# Design review: a minibinder against ribosome maturation factor RimM

Target, RimM from Flavobacteriales: MTKEDCFELGVISKTFSFRGEVILYIDSDQPEHYYNMDMILLEINKKLVPFFIEESKVHKVNQLRVKFDNVADETDAKRLTKKKVFLPLAALPELEDDQFYYHEIIGFTLVDQDDNKVGEILEYIDNAVNPMLEVSYNGKEALIPYNDNSHIAINKKDRELKVEIPEGLLAIYE

Starting binder, 75 residues: MSPRERMLADAREVTRELLQEDPGLAFIVYEQFQRYFDPEFRPRLRALFPEDVREAIGAGSEAVLEAYRRWLASQ

Modelled complex:
């Protein structure tokens, strides 16, 4: 499993006990979604290594106390500190029909405000000032502004994202 | 290559690298991967360790580390 199939959840921040427990920091706005995990992936030498959770308890809102299988004492637990924690993308919480994760829309068809199919979404460019969708259009890679104001609708069944496209923008790519 | 075969290849590479860098972590990583694979693949991971070290695996992590240090000294 590669990092491309996963998302970074957080980091092993420190050891917790003589029993080999660690504190897992959860870098999420909704950490409670991750309180009951059976397994995580640790990044070691640029590879993702599965670590199986024997038991876990909430330590603080964004901190989970974890006992891994076969991590027996503090010396072993210390070897895991500062390592990044990943989960498969499939482990992300399921969203409502009108919500999505940005990775989900890669491969969707972009549709304009008049229901014209524009092309396939190739990438989401997370620019804090000017977020963009990269779309395959007319044999070219068109950059389409995308934000809360231009978003119209998403149809996950039909794999379509409907967006208000500025007048004249597509003509640049023709 | 199947997803299982690719994971075994990654497991072998990480374990081999860690044996040079941090043998204690190598053993912990081996134990996690060993659980992940069925019995038919486990001997392939175990074979990454020197013979003296392989015999120590059943005795725990401190025994493994001690056997590994002795193996290094004999090289």
């Amino acid at each position: 499993m590669t990092k491309e199939d996963c998302f970074e959840l957080g980091v092993i921040s420190k050891t917790f006990s003589f029993r080999g427990e660690v504190i897992l920091y959860i870098d999420s706005d909704q950490p409670e979604h991750y309180y009951n995990m059976d397994m995580i992936l640790l990044e070691i030498n640029k590879k993702l290594v599965p670590f199986f959770i024997e038991e876990s308890k909430v330590h603080k809102v964004n901190q989970l106390r974890v006992k891994f299988d076969n991590v027996a004492d503090e010396t072993d637990a210390k070897r895991l500190t500062k390592k990044k924690v990943f989960l498969p993308l499939a482990a992300l919480p399921e969203l409502e029909d009108d919500q999505f994760y940005y990775h989900e829309i890669i491969g969707f068809t972009l549709v304009d405000q008049d229901d014209n199919k524009v092309g396939e979404i190739l990438e989401y460019i997370d620019n804090a000032v000017n977020p963009m969708l990269e779309v395959s259009y007319n044999g070219k890679e068109a950059l389409i502004p995308y934000n809360d104001n231009s978003h119209i609708a998403i149809n996950k069944k039909d794999r379509e994202l409907k967006v208000e496209i500025p007048e004249g923008l597509l003509a640049i790519y023709e | 290559m199947s997803p299982r075969e690719r994971m075994l290849a990654d497991a072998r590479e990480v374990t081999r690298e860690l044996l040079q860098e941090d043998p204690g972590l190598a053993f912990i990583v081996y134990e996690q991967f060993q659980r992940y694979f069925d019995p038919e693949f486990r001997p392939r991971l175990r074979a990454l360790f020197p013979e003296d070290v392989r015999e120590a695996i059943g005795a725990g992590s401190e025994a493994v580390l001690e056997a590994y240090r002795r193996w290094l000294a004999s090289q």

All structures and outcomes below were computed, and none was verified by measurement.

The site centred on a hydrophobic strand surface formed by target I44, V49, P50, F51 and F52, which binder helix 2 covered. At its polar rim, target N45 and K47 faced helix 1, while target D69, N70, D76 and R79 met helix 2 and the preceding loop.

Each mutant was made from the baseline, the best design at that point, initially the starting binder. All changes were to the binder.

## L25→F and V29→M

This mutant was predicted to bind less tightly than the baseline. F25 kept leucine's contacts with target I44 and R79 and added L80 and K83, while M29 stayed on target V49. However, binder L18 left target I44, and binder E21 lost its hydrogen bond to target N45. The extra bulk may have displaced helix 1.

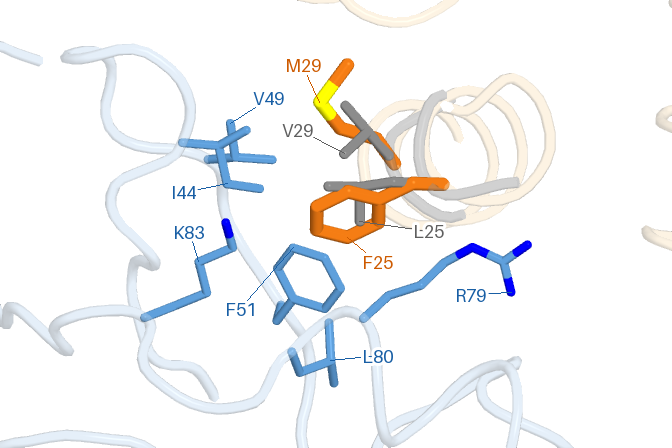
L25→F and V29→M near target I44, V49, R79, L80 and K83, with old side chains gray, new ones orange and target residues blue. Here and below, any dashes link polar atoms that lie close in one sampled model; some don't hold up in repeat predictions, and the text doesn't count them.

## L18→S and E31→Q

With these changes, the binder likely ranked below the baseline. L18 had rested against target I44, which the small, polar serine hardly reached, and binder E21 again lost its hydrogen bond. Q31 met target N70 as glutamate had, so the missing leucine seemed the likelier cause.

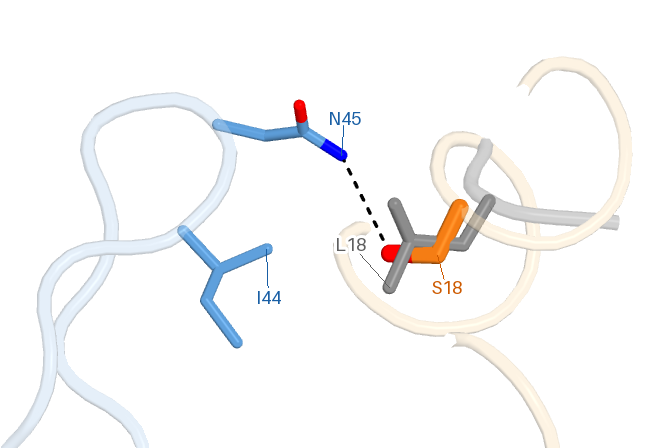
L18→S beside target I44 and N45.

## R35→Q and A63→E

With this pair in place, predicted binding was about the same, and the baseline stood. Q35 still lay against target F52, replacing arginine's salt bridge to target D69 with hydrogen bonds to D69 and N70. Position 63 had no stable contact either way. A neutral hydrogen-bond donor apparently sufficed at 35.

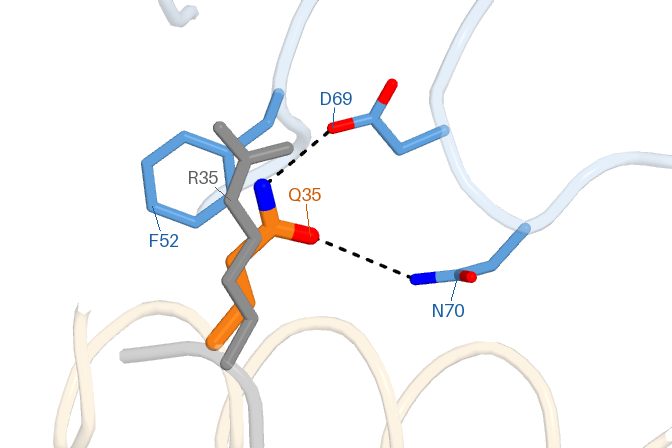
R35→Q with target F52, D69 and N70.

## L25→N and F33→K

The modelled complex was far weaker than the baseline, with no reliable binding arrangement. L25 had covered target I44 and R79, and F33 target V49 and P50. Burying an amide and a charge against largely nonpolar surface was probably costly, though the two effects could not be separated.

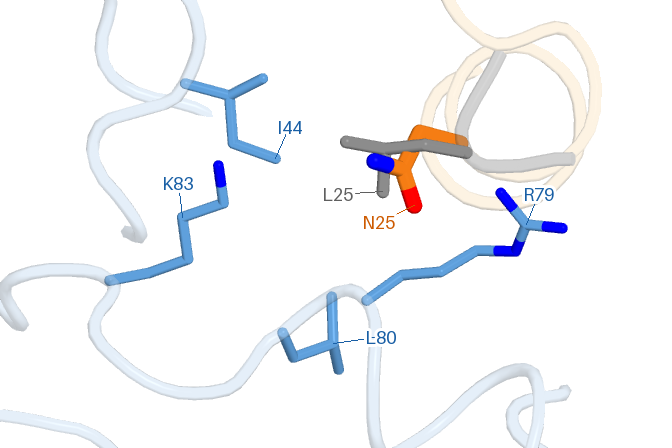
L25→N near target I44, R79, L80 and K83.

## I28→V and Y36→L

This mutant likely fell below the baseline. V28 retained isoleucine's contacts with target F51 and D76. Y36 had lain on target P50 and F52, whereas leucine only grazed F52, and binder F33 also lost target V49. This suggested that a broad aromatic ring suited the patch, although the shorter valine may have contributed.

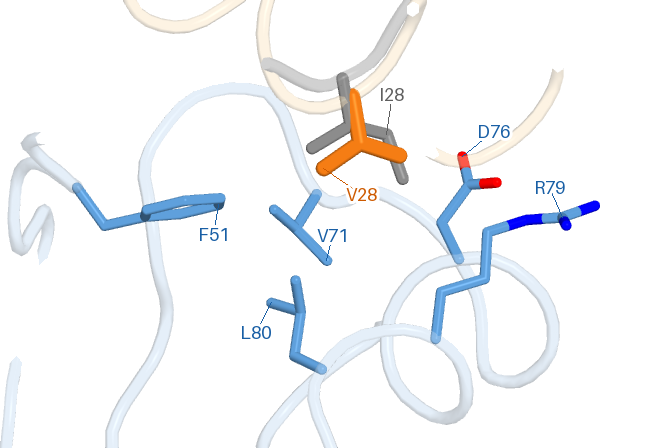
I28→V with target F51, V71 and D76.

## I28→K and F33→Y

With both in place, the binder was expected to bind worse. K28 gave up isoleucine's packing on target F51, gaining a salt bridge to target D76 and a hydrogen bond to the target N70 backbone. Y33 kept phenylalanine's contacts. The new polar bonds perhaps failed to repay the lost hydrophobic burial.

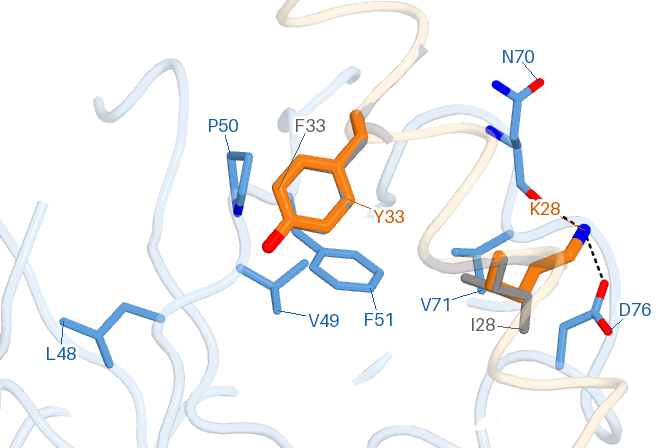
I28→K and F33→Y among target V49, P50, F51, N70 and D76.

## E13→M and R35→Y

Predicted binding was much weaker than the baseline's, and the binder could not be placed with confidence. The changes removed the charges behind two salt bridges, E13 to target K47 and R35 to target D69. Since glutamine had been tolerated at 35, tyrosine's bulk or the loss of E13 seemed more plausible than arginine's missing charge alone.

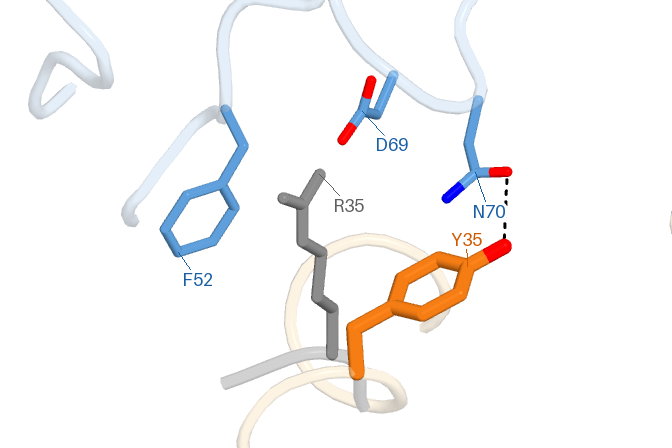
R35→Y near target F52, D69 and N70.

## L18→Y and R35→P

These changes likely put the binder far below the baseline, and no dependable pose emerged. Proline lacks a backbone amide hydrogen and may have distorted helix 2 where R35 had met target F52 and D69. Tyrosine may also have been too large for leucine's place against target I44.

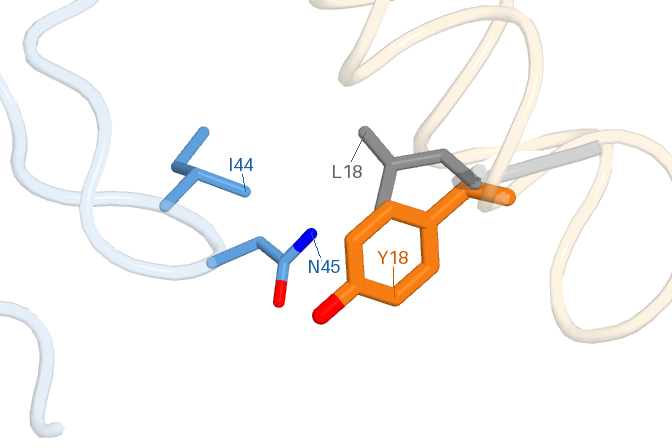
L18→Y beside target I44 and N45.

## L18→V and V29→A

This pair was predicted to bind far worse. The original residues had packed against target I44 and V49, respectively, but their shorter replacements scarcely reached them. Binder E21 also lost its bond to target N45. New helix 1 contacts apparently could not offset an underfilled hydrophobic centre.

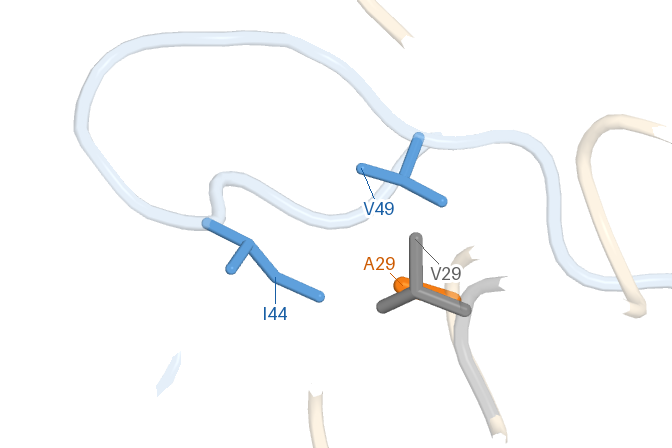
V29→A with target I44 and V49.

## F33→Y and F41→M

The modelled complex was tighter than the baseline, and both changes were carried forward. Y33 covered target V49 and P50 as phenylalanine had, and position 41 had no lasting target contact before or after. Binder D10 gained a salt bridge to target K47, but that had also appeared in losing mutants, so the contacts did not explain the gain.

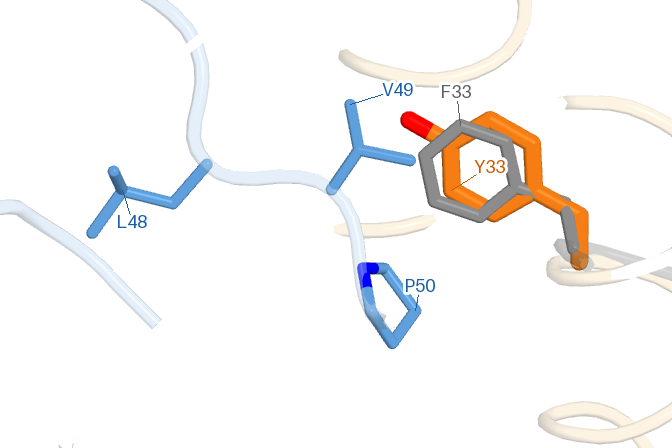
F33→Y with target L48, V49 and P50.

## D10→E and P50→E

This mutant likely ranked far above the baseline, which it replaced. E10 kept aspartate's packing on target K47 without the salt bridge, and binder position 50, in helix 3, still had no steady target contact. Binder D22 gained packing on target R79, and binder Y36 on target M39, although binder R70 came near the like-charged R79. Replacing proline might have let the helices settle differently, but neither change was tested alone.

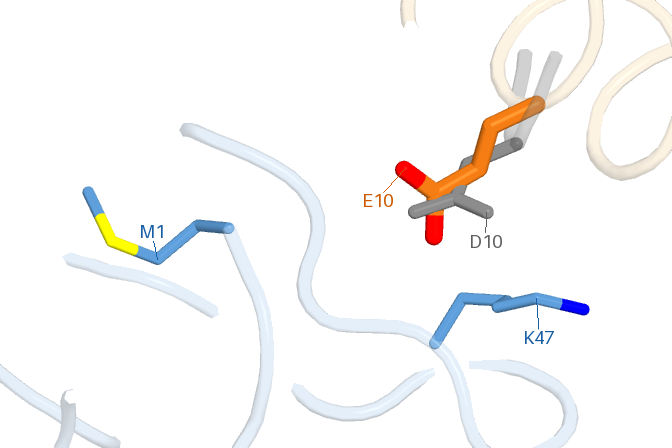
D10→E with target M1 and K47.

## E21→N and R70→K

With these in place, expected binding was about the same, and neither was kept. The shorter N21 lost glutamate's hydrogen bond to target N45. K70 preserved arginine's salt bridges to target D73 and D76 without approaching target R79. Either both effects were small, or reduced repulsion offset the lost bond.

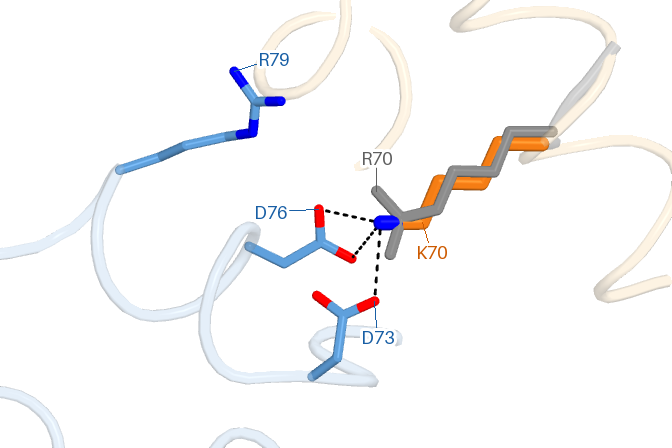
R70→K with target D73, D76 and R79.

## V14→L and V29→W

This mutant was computed to bind far less tightly than the baseline. Position 14 moved from target K47 to N45. W29 kept target V49 but traded F51 for P50, while binder Y33 lost V49 and binder E10 lost K47. The larger side chains probably crowded their neighbours out of position.

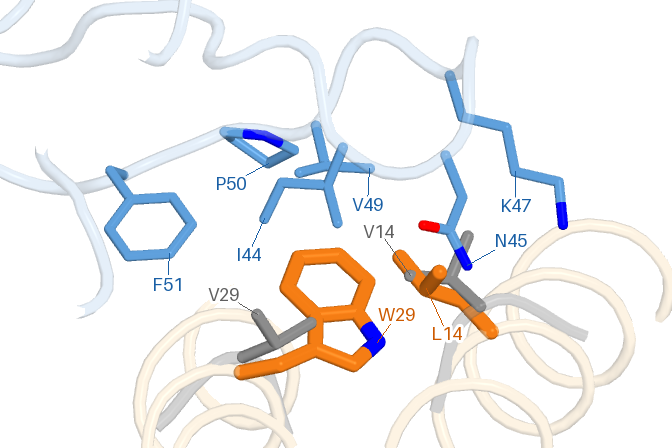
V14→L and V29→W among target N45, K47, V49, P50 and F51.

## D22→Y and L25→R

The binder likely ranked far below the baseline with these changes, and its placement was uncertain. Both original residues had touched target R79, D22 through a salt bridge. Removing that acid and adding a positive charge near target R79 and K83 plausibly turned attraction into repulsion.

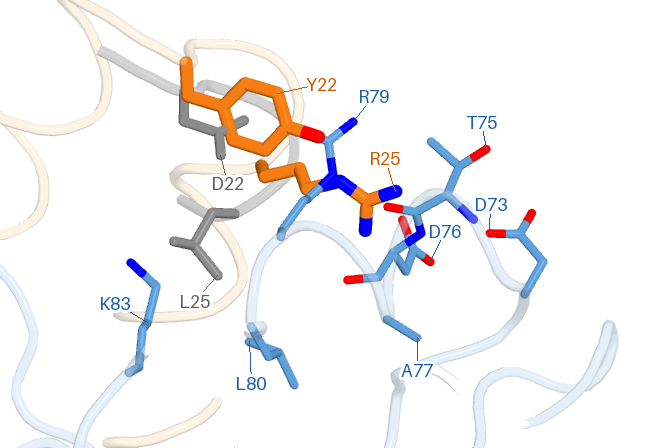
D22→Y and L25→R laid onto the earlier design's pose, near target D76, R79, L80 and K83.

## E10→Y and L25→I

With this pair, predicted binding was far worse. Y10 stayed on target K47 and added a hydrogen bond to the target L48 backbone, while I25 kept target R79 and added L80. These contacts did not account for the drop. Lost negative charge near K47, or β-branching within helix 2, remained possible causes.

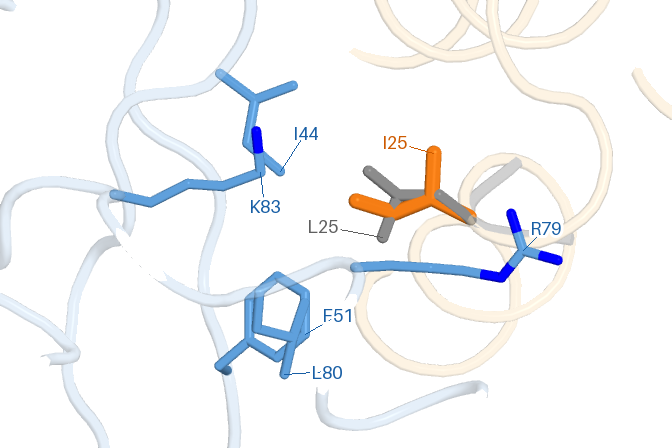
L25→I near target I44, F51, R79 and L80.

## The final design

The best design carried D10→E, F33→Y, F41→M and P50→E. It ranked far above the start, with a confidently predicted interface.

Final sequence: MSPRERMLAEAREVTRELLQEDPGLAFIVYEQYQRYFDPEMRPRLRALFEEDVREAIGAGSEAVLEAYRRWLASQ

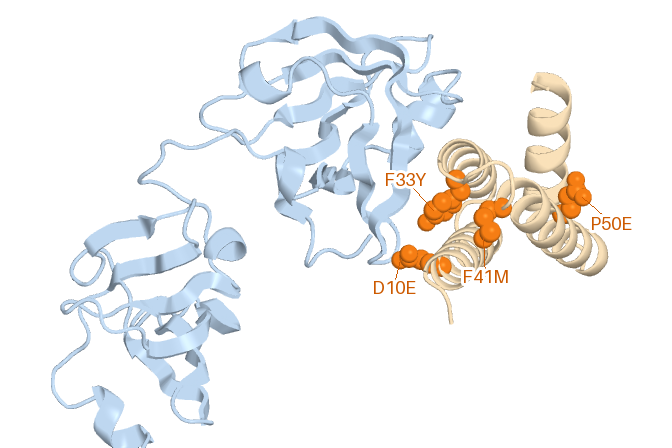
The final complex, with the target pale blue, the binder pale orange and side chains that differ from the start as orange spheres.

## What RimM wants from a binder

The predictions favored closely fitted aliphatic residues: binder L18 on target I44, L25 on target R79, I28 on target F51 and V29 on target V49. Aromatic rings at binder 33 and 36 suited target V49, P50 and F52. Binder Q32 hydrogen-bonded to the target backbone but was never varied.

At the rim, they favored acids at binder 10 and 13 near target K47 and at 22 near target R79, a base at 70 facing target D73 and D76, and arginine or glutamine at 35 facing target D69. Both gains included a helix 3 change outside the interface.

They disfavored shrinking, enlarging or charging the central aliphatic residues, placing proline in helix 2, and adding positive charge at binder 25. Extra contacts alone did not signal improvement. Because every mutant carried two changes, each single-position preference remained an inference.